User: Which surface of the target, a DUF11 domain-containing protein from a Euryarchaeota archaeon, does this nanobody cover?
Target: MSFLEGIEKQEVPPPEPPRPTVKAPPGTFGLKVELKGADATTLTAGTSQDFEVLITNTGHEDDTIRVRVDLLYGTQETELPEWTVKVHGIEDKAWDVTFTKIYEKEIRLIAGGTRELTVAVTCPRGARFGDKVNVVVTGISSSDPDVQAKGNITAAARSAVVAVKTSIGHERTRRRTSGFSASSPPPRSAVTCSSRA
Starting nanobody: EVQLQASGGGLVQAGGSLRLSCAASGSNFYVLSWAWYRQSPGKERELVAKSQGRRTGYADSVKGRFTISNDAAKNTVDLQMNSLKPEDTAVYYCNAIISSTKDISDPVDNVWGQGTQVTVSS

The predicted pose of the binder on its target:
């Protein structure tokens, strides 16, 4: 009998993250997440670029901000190498963000305060042409979880520029006739860049 | 407007199993990433598992016991929970990161489902 009341709880959704029973007036808590400078890049496999992310408490009260970093890939295959993301500026040591070890971190911001984070994005050595990542940095107010803001960093793997002149007969003849050394790598996998919009 | 509907919770004995399911519905959307979170009374909500296509990730406390899987054709995500322990008792929430386009460079939104209670008795 009484343990069925726990089952009733399954049917009554707690529709939102934990919130105070009395919601603070609008403007009490507020957030902004923005990129200082670049928000997109192309990277050669194995190289990195730093991005500066500003998290601002735009509210009227001090707040604890949960920082969540999500890596969104443009492919569906799990055997593709992961992009590496390191976040600096929260704790002394860098926060290593991968798909499998994504944790939230907290920062304390006074009203009107700003924290600058450095987000280092590394293109994996095995990246292929067309591989992309969207690094989504989300701030969530611990005082009012409906107060959220996000910034995006997009990175695409680029191919090395091929300085080979494509001679129709010469290039095709080499590939067909030089099959004697069967250990030749497959046709070049190009990692091609896509600049930010 | 995209909505998530979670199901499959309930009461189970320690050592038992449950399977949670979550379906996304709406128009003109793509699910880019799925997650399951849980929240016990008096605690912050915590990430349990993530899925993006075939990529998966798990909290250390659930590795080897929980399995997340998704079905892109049905816009669903499941959480198979085996070897359940009393400390797994929580309200479980599904989460999706969605977009109106397939371009991951475009804006995304987080969508949350209703919670479903999981209770593991000793």
């Amino acid at each position: 009998m009484s343990f069925l009341e726990g089952i009733e709880k399954q049917e009554v959704p707690p529709p939102e993250p934990p919130r105070p029973t009395v919601k603070a007036p609008p403007g009490t808590f507020g957030l902004k997440v923005e990129l200082k400078g670049a928000d997109a890049t192309t990277l050669t496999a194995g190289t990195s670029q730093d991005f500066e992310v500003l998290i601002t408490n735009t509210g009227h009260e001090d707040d604890t901000i949960r920082v969540r970093v999500d890596l969104l890939y443009g492919t569906q295959e799990t055997e593709l190498p992961e992009w590496t993301v390191k976040v600096h500026g929260i704790e002394d040591k860098a926060w290593d963000v991968t798909f499998t070890k994504i944790y939230e971190k907290e920062i304390r911001l006074i009203a009107g305060g700003t924290r600058e984070l450095t987000v280092a994005v590394t293109c994996p050595r095995g990246a292929r042409f067309g591989d992309k990542v969207n690094v989504v940095v989300t701030g969530i107010s611990s005082s009012d979880p409906d107060v959220q803001a996000k910034g995006n960093i997009t990175a695409a793997a680029r191919s090395a520029v091929v300085a080979v002149k494509t001679s129709i007969g010469h290039e095709r003849t080499r590939r067909r006739t030089s099959g004697f050394s069967a250990s030749s790598p497959p046709p070049r996998s190009a990692v091609t860049c896509s600049s930010r919009a | 407007e995209v909505q998530l509907q979670a199901s499959g919770g309930g009461l189970v004995q320690a050592g038992g199993s449950l399977r949670l399911s979550c379906a996304a519905s709406g128009s003109n959307f793509y699910v880019l990433s799925w997650a399951w979170y849980r929240q016990s009374p008096g605690k912050e909500r915590e990430l349990v598992a993530k899925s993006q296509g075939r990529r998966t990730g798990y909290a250390d406390s659930v590795k080897g016991r929980f399995t997340i899987s998704n079905d892109a054709a049905k816009n669903t995500v499941d959480l198979q929970m085996n070897s359940l322990k009393p400390e797994d008792t929580a309200v479980y929430y599904c989460n999706a990161i969605i977009s109106s386009t397939k371009d991951i460079s475009d804006p995304v939104d987080n969508v949350w489902g209703q919670g479903t209670q999981v209770t593991v008795s000793s």

Expert: It covers strands bearing target Arg68, Asp70, Leu72, Lys132 and Lys150, plus loops bearing Tyr73 and Phe99, mainly using CDR2 and CDR3. Numbering is sequential along each chain. All structures and binding effects here are computed, not measured.

User: In CDR3, Ile104 lies against target Tyr73, Gly74 and Lys132 through Asn134, while Ser105 grazes Thr154. What does p.Ile104Val + p.Ser105His do to binding?

Expert: It enhances predicted binding, and this becomes the working design. Val104 keeps a backbone hydrogen bond to target Asn134. His105 packs against target Lys132, Thr154 and Ala155 and hydrogen-bonds to the Val133 and Ala155 backbones, a plausible anchor, though neither edit is tested alone.

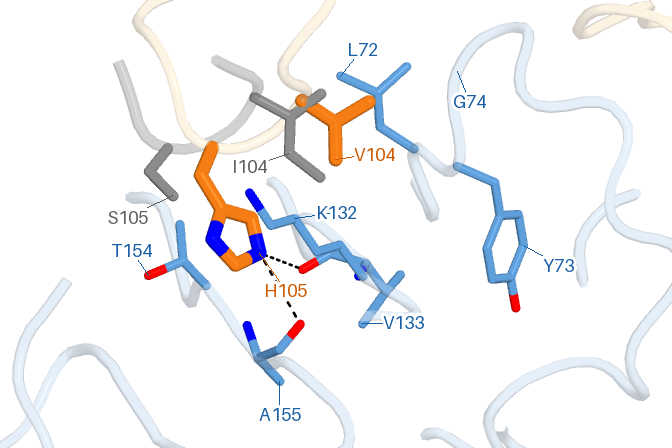
p.Ile104Val + p.Ser105His near target Leu72, Lys132 and Ala155, with old side chains gray, new ones orange and target residues blue. Only one of the repeated predictions is pictured each time, with dashes for its possible hydrogen bonds; the discussion ignores those that don't recur across predictions.

User: Leu32 brushes target Leu72, Lys102 has no steady partner, and Asp103 salt-bridges target Lys132. Does p.Leu32Val + p.Lys102Arg + p.Asp103Tyr weaken or strengthen association?

Expert: It weakens it in the model. Val32 and Arg102 only skim the target, Tyr103 finds no partner, and His105 loses both backbone bonds. The missing salt bridge may have steadied CDR3.

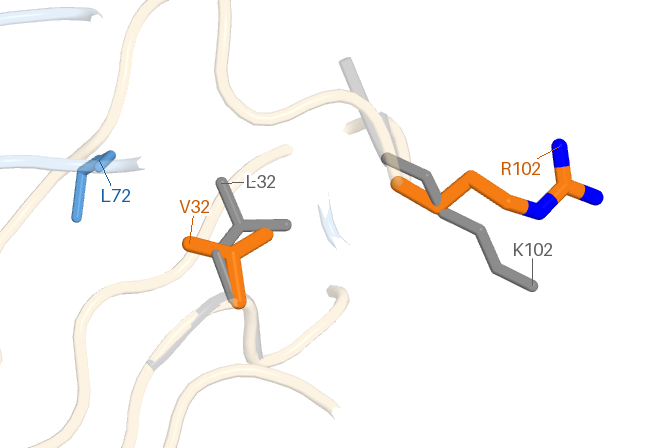
p.Lys102Arg and p.Leu32Val, with target Leu72.

User: Any binding penalty from p.Ser33Tyr + p.Gly57Gln? Ser33 in CDR1 grazes target Leu72, and Gly57 in CDR2 grazes Phe99 and Thr100.

Expert: Yes, a large predicted penalty. Tyr33 hydrogen-bonds to target Arg68 and Asp70, and Gln57 to the Phe99 and Thr100 backbones, but the pose shifts and His105 loses its Val133 bond. The added bulk may displace the binder.

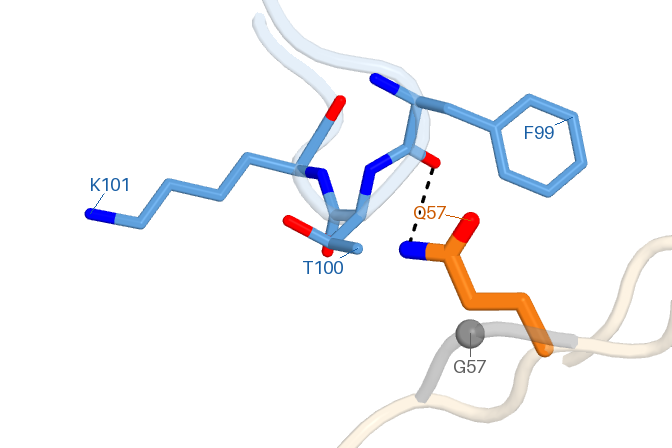
p.Gly57Gln by target Phe99, Thr100 and Lys101.

User: If we make p.Tyr58Gln + p.Asp103Tyr, do we lose affinity? Tyr58 brushes target Thr100, and Asp103 pairs with Lys132.

Expert: Yes, predicted affinity falls. Gln58 remains peripheral, while the salt bridge and His105's backbone bonds vanish again, pointing toward the shared Asp103 edit.

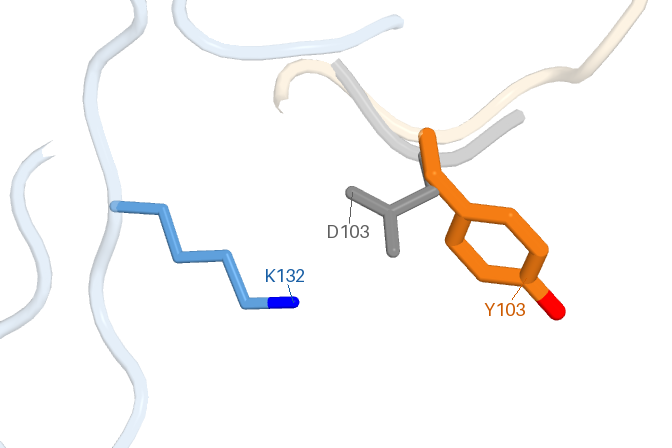
p.Asp103Tyr with target Lys132.

User: Gln52 in CDR2 packs against target Leu72, Tyr73 and Phe99 and bonds to Tyr73's backbone. Val104 contacts Leu72 through Gly74 and Asn134. Explain the effect of p.Gln52Leu + p.Val104Phe.

Expert: Predicted binding is severely impaired, with no reliable placement of the binder. Leucine cannot make glutamine's side-chain hydrogen bond, and phenylalanine may crowd the site.

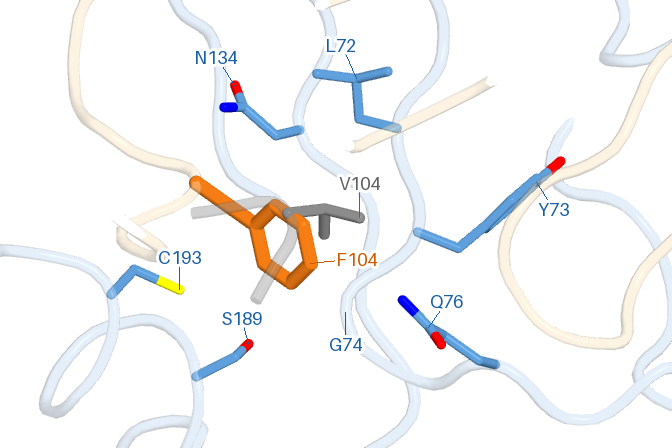
p.Val104Phe near target Leu72, Tyr73 and Asn134.

User: Does p.Ser51Leu + p.Gln52Leu strengthen or weaken association? Ser51 skims target Phe99, beside Gln52's bond to Tyr73.

Expert: It greatly weakens modelled association, and the pose is again uncertain. Val104 is intact here, so suspicion falls on losing Gln52's amide, though Leu51 may contribute.

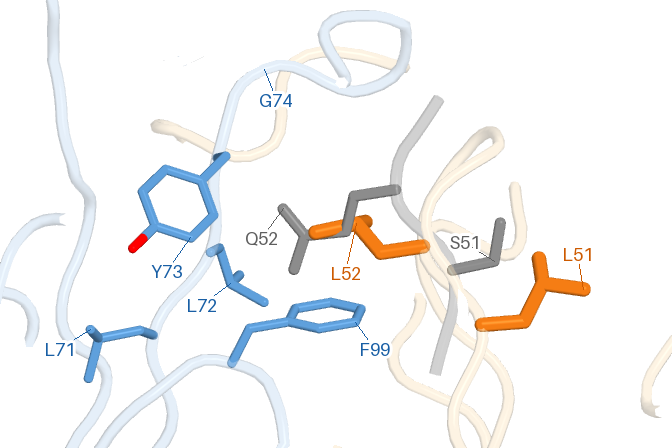
p.Gln52Leu and p.Ser51Leu near target Leu72, Tyr73 and Phe99.

User: Is there a penalty for p.Gln52Ile + p.Gly57Pro + p.Asp109Ala? Gln52 holds the target's Tyr73 backbone, Gly57 grazes Phe99 and Thr100, and Asp109 brushes Lys150.

Expert: A heavy one is predicted, with no dependable pose. Isoleucine also lacks an amide, and proline could distort CDR2, but the three effects are inseparable.

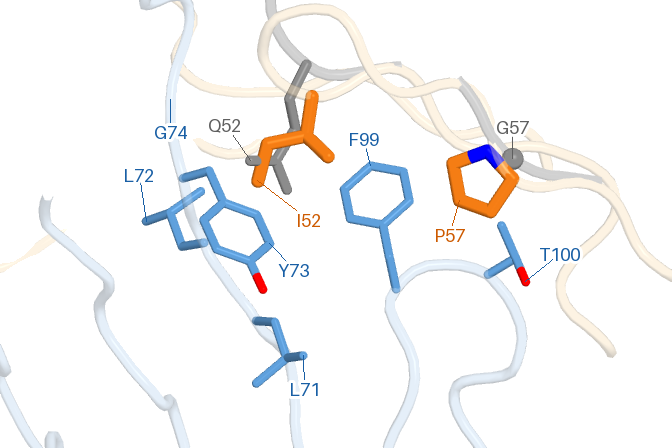
p.Gln52Ile and p.Gly57Pro near target Tyr73, Phe99 and Thr100.

User: Arg55 rests on target Tyr73 and Phe99, Gly57 skims Phe99 and Thr100, and Val104 meets Leu72 and Asn134. Do we lose affinity with p.Arg55Met + p.Gly57Leu + p.Val104Leu?

Expert: Yes, expected affinity drops sharply, and no convincing complex forms despite Gln52 remaining. Leucine branches farther out than valine and may fit poorly at 104, but the cause is unresolved.

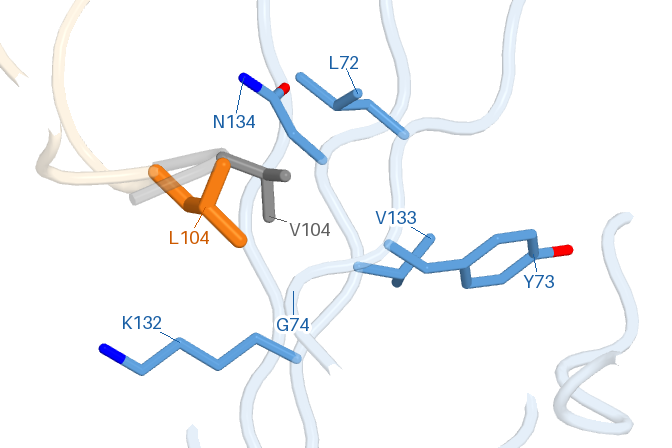
p.Val104Leu near target Leu72, Lys132 and Asn134.

User: What does p.Gly53Asn + p.Tyr58Ser + p.His105Trp do? Gly53 has no stable contact, Tyr58 grazes target Thr100, and His105 bonds to the Val133 and Ala155 backbones.

Expert: It impairs predicted binding. Trp105 reaches target Ala156 but lacks the Ala155 bond. Asn53 bonds to the target's Tyr73 backbone while Gln52 lets go of it. The new contacts apparently fail to repay those losses.

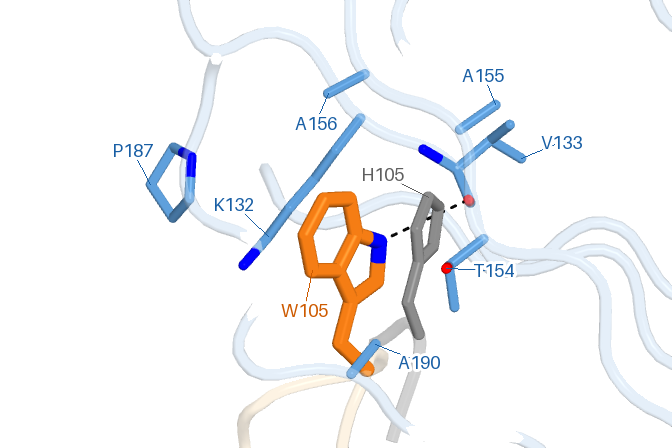
p.His105Trp near target Val133, Ala155 and Ala156.

User: Thr56 brushes target Phe99 and Thr100, the binder's Ser100 has no steady partner, and Asn110 grazes target Lys150. Does p.Thr56Ile + p.Ser100Lys + p.Asn110Asp weaken or strengthen association?

Expert: It strengthens it in the prediction, giving the new working design. Asp110 salt-bridges target Arg68 and packs against Lys150. Ile56 and Lys100 add no direct contacts, so an acid meeting this basic patch is the likeliest reason, though it is not isolated.

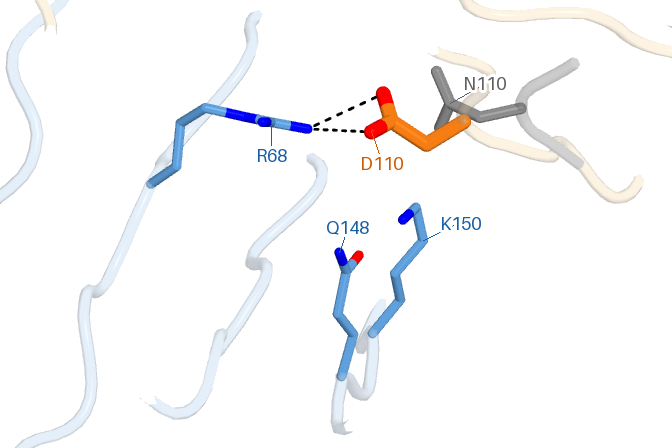
p.Asn110Asp by target Arg68, Gln148 and Lys150.

User: Gln52 now bonds to the backbones of target Leu71, Tyr73 and Gly74, and Val104 to Asn134. Any penalty from p.Gln52Lys + p.Val104Leu?

Expert: Yes, a large computed penalty, without a trustworthy pose. Lysine can donate hydrogen bonds but cannot also accept them as glutamine does. Leu104 is another suspect.

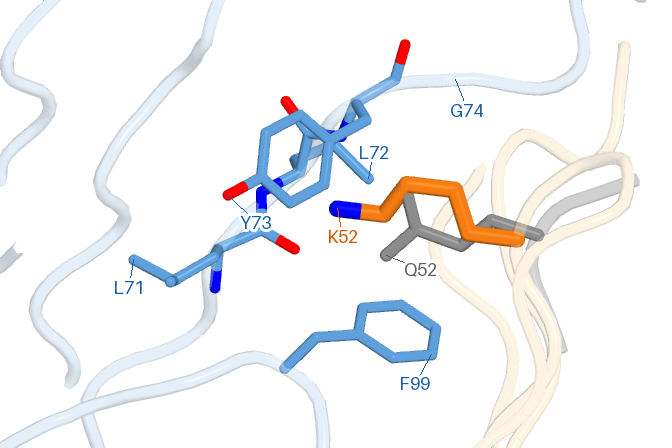
p.Gln52Lys near target Leu71, Tyr73 and Gly74.

User: If we make p.Gly53Arg + p.Asp103Ser + p.Val104Ile, does affinity suffer? Gly53 skims target Gly74 and Thr75, Asp103 pairs with Lys132, and Val104 contacts Leu72, Tyr73 and Lys132 through Asn134.

Expert: Yes, modelled affinity falls. Arg53 meets target Thr75, but Ile104 leaves Leu72 and Tyr73. With Ser103, the salt bridge and His105's backbone bonds disappear, as with tyrosine, suggesting the charge matters.

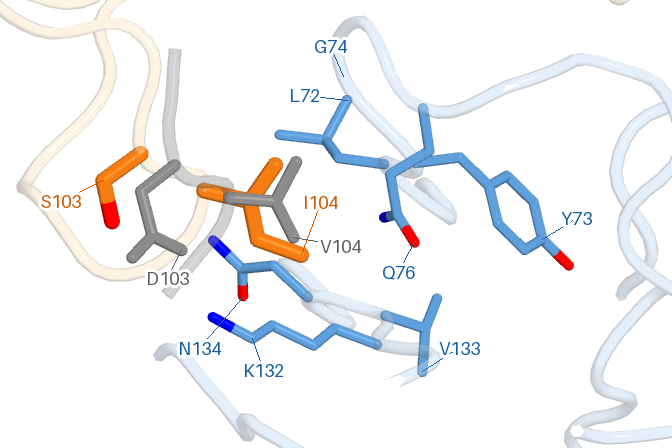
p.Val104Ile and p.Asp103Ser near target Leu72, Lys132 and Asn134.

User: Ser51 and Gly57 both lightly touch target Phe99. Explain what p.Ser51Pro + p.Gly57Pro does.

Expert: It badly impairs predicted binding. Pro57 packs against target Phe99, but Lys50 loses that residue and Leu47 loses Ile102. Two prolines may bend CDR2 out of its binding shape.

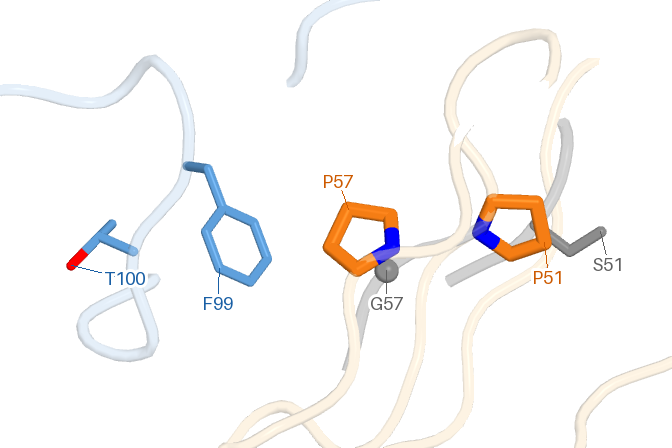
p.Gly57Pro and p.Ser51Pro by target Phe99 and Thr100.

User: Ile56 and Gly57 graze target Phe99 and Thr100. Is association stronger or weaker with p.Ile56Leu + p.Gly57Leu?

Expert: Weaker, by prediction, although Leu57 packs against both and Arg55 gains a salt bridge to target Glu82. The contacts don't explain this; perhaps position 57 needs glycine's backbone freedom.

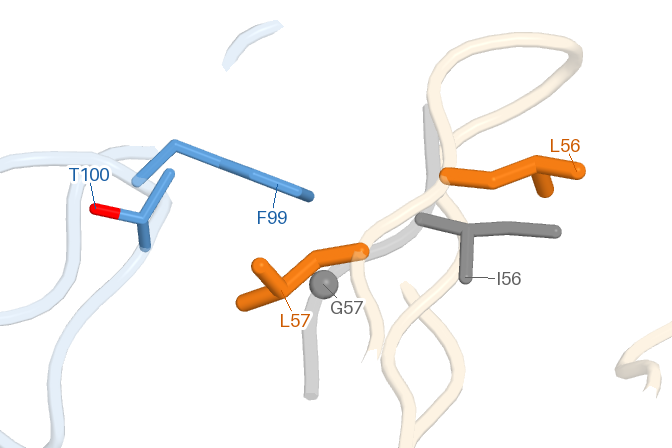
p.Gly57Leu and p.Ile56Leu by target Phe99 and Thr100.

User: Arg54 has no steady partner, Tyr58 brushes target Thr100, and Asp110 engages Arg68 and Lys150. Any penalty from p.Arg54Tyr + p.Tyr58Val + p.Asp110Ala?

Expert: Yes, one is predicted. Tyr54 gains contacts with target Gln76 through Thr78, but Ala110 abandons the basic patch and Gln52 loses its Leu71 bond. Those losses probably outweigh the gains.

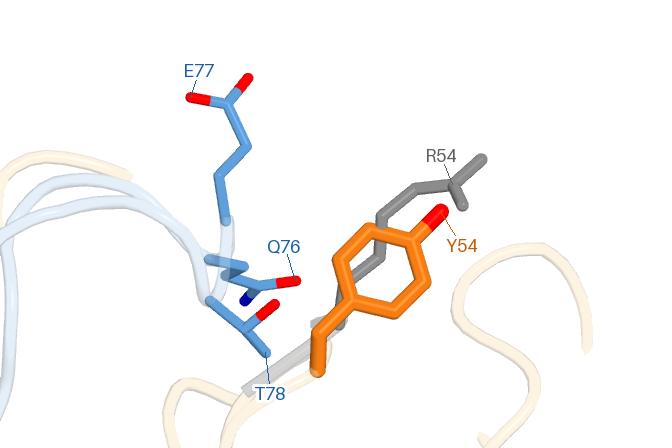
p.Arg54Tyr near target Gln76, Glu77 and Thr78.

User: Leu32 now packs against target Leu72, while Ile56 skims Phe99 and Thr100. Do we lose affinity with p.Leu32Asp + p.Ile56Arg?

Expert: Yes, predicted affinity falls steeply. Asp32 makes no lasting contact, Arg56 only grazes target Phe99, and His105 stops packing against Ala155. A charge beside hydrophobic Leu72 may be costly.

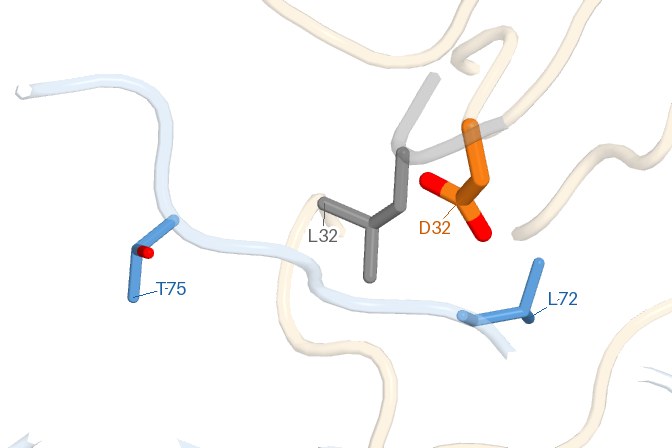
p.Leu32Asp near target Leu72 and Thr75.

User: What does p.Leu32Gln + p.Lys50Met do to binding? Leu32 rests on target Leu72, and Lys50 salt-bridges Asp70 and lies against Phe99 and Ile102.

Expert: It enhances predicted binding and becomes the working design. Met50 gives up the salt bridge but keeps the packing, perhaps sparing the cost of burying a charge. Gln32 only brushes the target, while neighbouring Tyr30 gains a hydrogen bond to target Thr75. Either edit could be responsible.

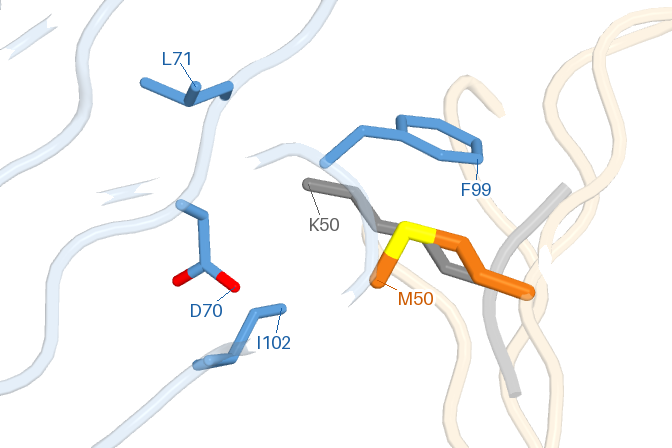
p.Lys50Met near target Asp70, Phe99 and Ile102.

User: Met50 contacts target Phe99 and Ile102, Gln52 bonds to the Leu71 and Tyr73 backbones, and Val108 meets Leu72 and Val136. Does p.Met50Asp + p.Gln52Ser + p.Val108Leu weaken or strengthen association?

Expert: It weakens it greatly in the model, leaving no credible pose. Asp50 would put an acid near target Asp70 and hydrophobic Phe99, and serine may be too short to replace Gln52.

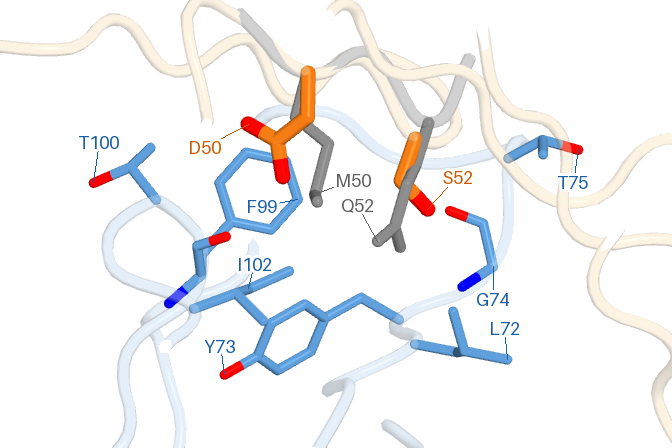
p.Gln52Ser and p.Met50Asp near target Tyr73, Phe99 and Ile102.

User: Which candidate is best overall, and what does this target want?

Expert: The best carries p.Leu32Gln + p.Lys50Met + p.Thr56Ile + p.Ser100Lys + p.Ile104Val + p.Ser105His + p.Asn110Asp. Its predicted binding far exceeds the starting design's, with a confidently modelled interface.
Final nanobody: EVQLQASGGGLVQAGGSLRLSCAASGSNFYVQSWAWYRQSPGKERELVAMSQGRRIGYADSVKGRFTISNDAAKNTVDLQMNSLKPEDTAVYYCNAIISKTKDVHDPVDDVWGQGTQVTVSS

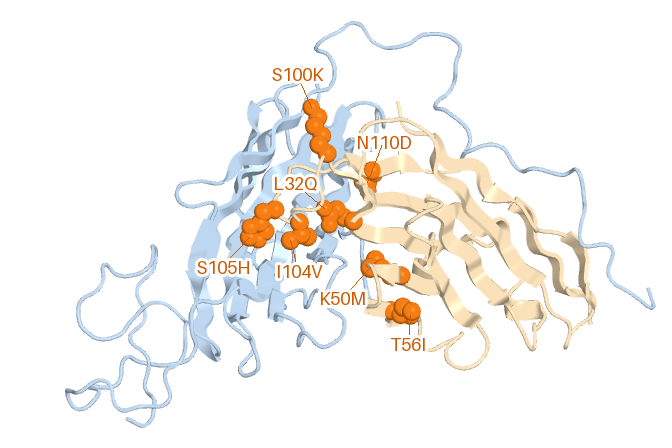
The final complex, with target pale blue, binder pale orange and changed side chains as orange spheres.

The predictions favor side chains that hydrogen-bond to the target's backbone: Gln52 to Leu71 and Tyr73, and His105 to Val133 and Ala155. They favor acids facing its basic residues, Asp103 at Lys132 and Asp110 at Arg68 and Lys150. Hydrophobic packing fills in between, with compact Val104 and Val108 on target Leu72 and Met50 on Phe99 and Ile102.

Since edits always come in groups, the warnings are inferences. The predictions argue against replacing Gln52, Gly57 or either acid, putting leucine or phenylalanine at 104, introducing prolines at 51 and 57, or placing aspartate at 32 or 50. Extra contacts seem a poor trade when they disturb the existing backbone hydrogen bonds.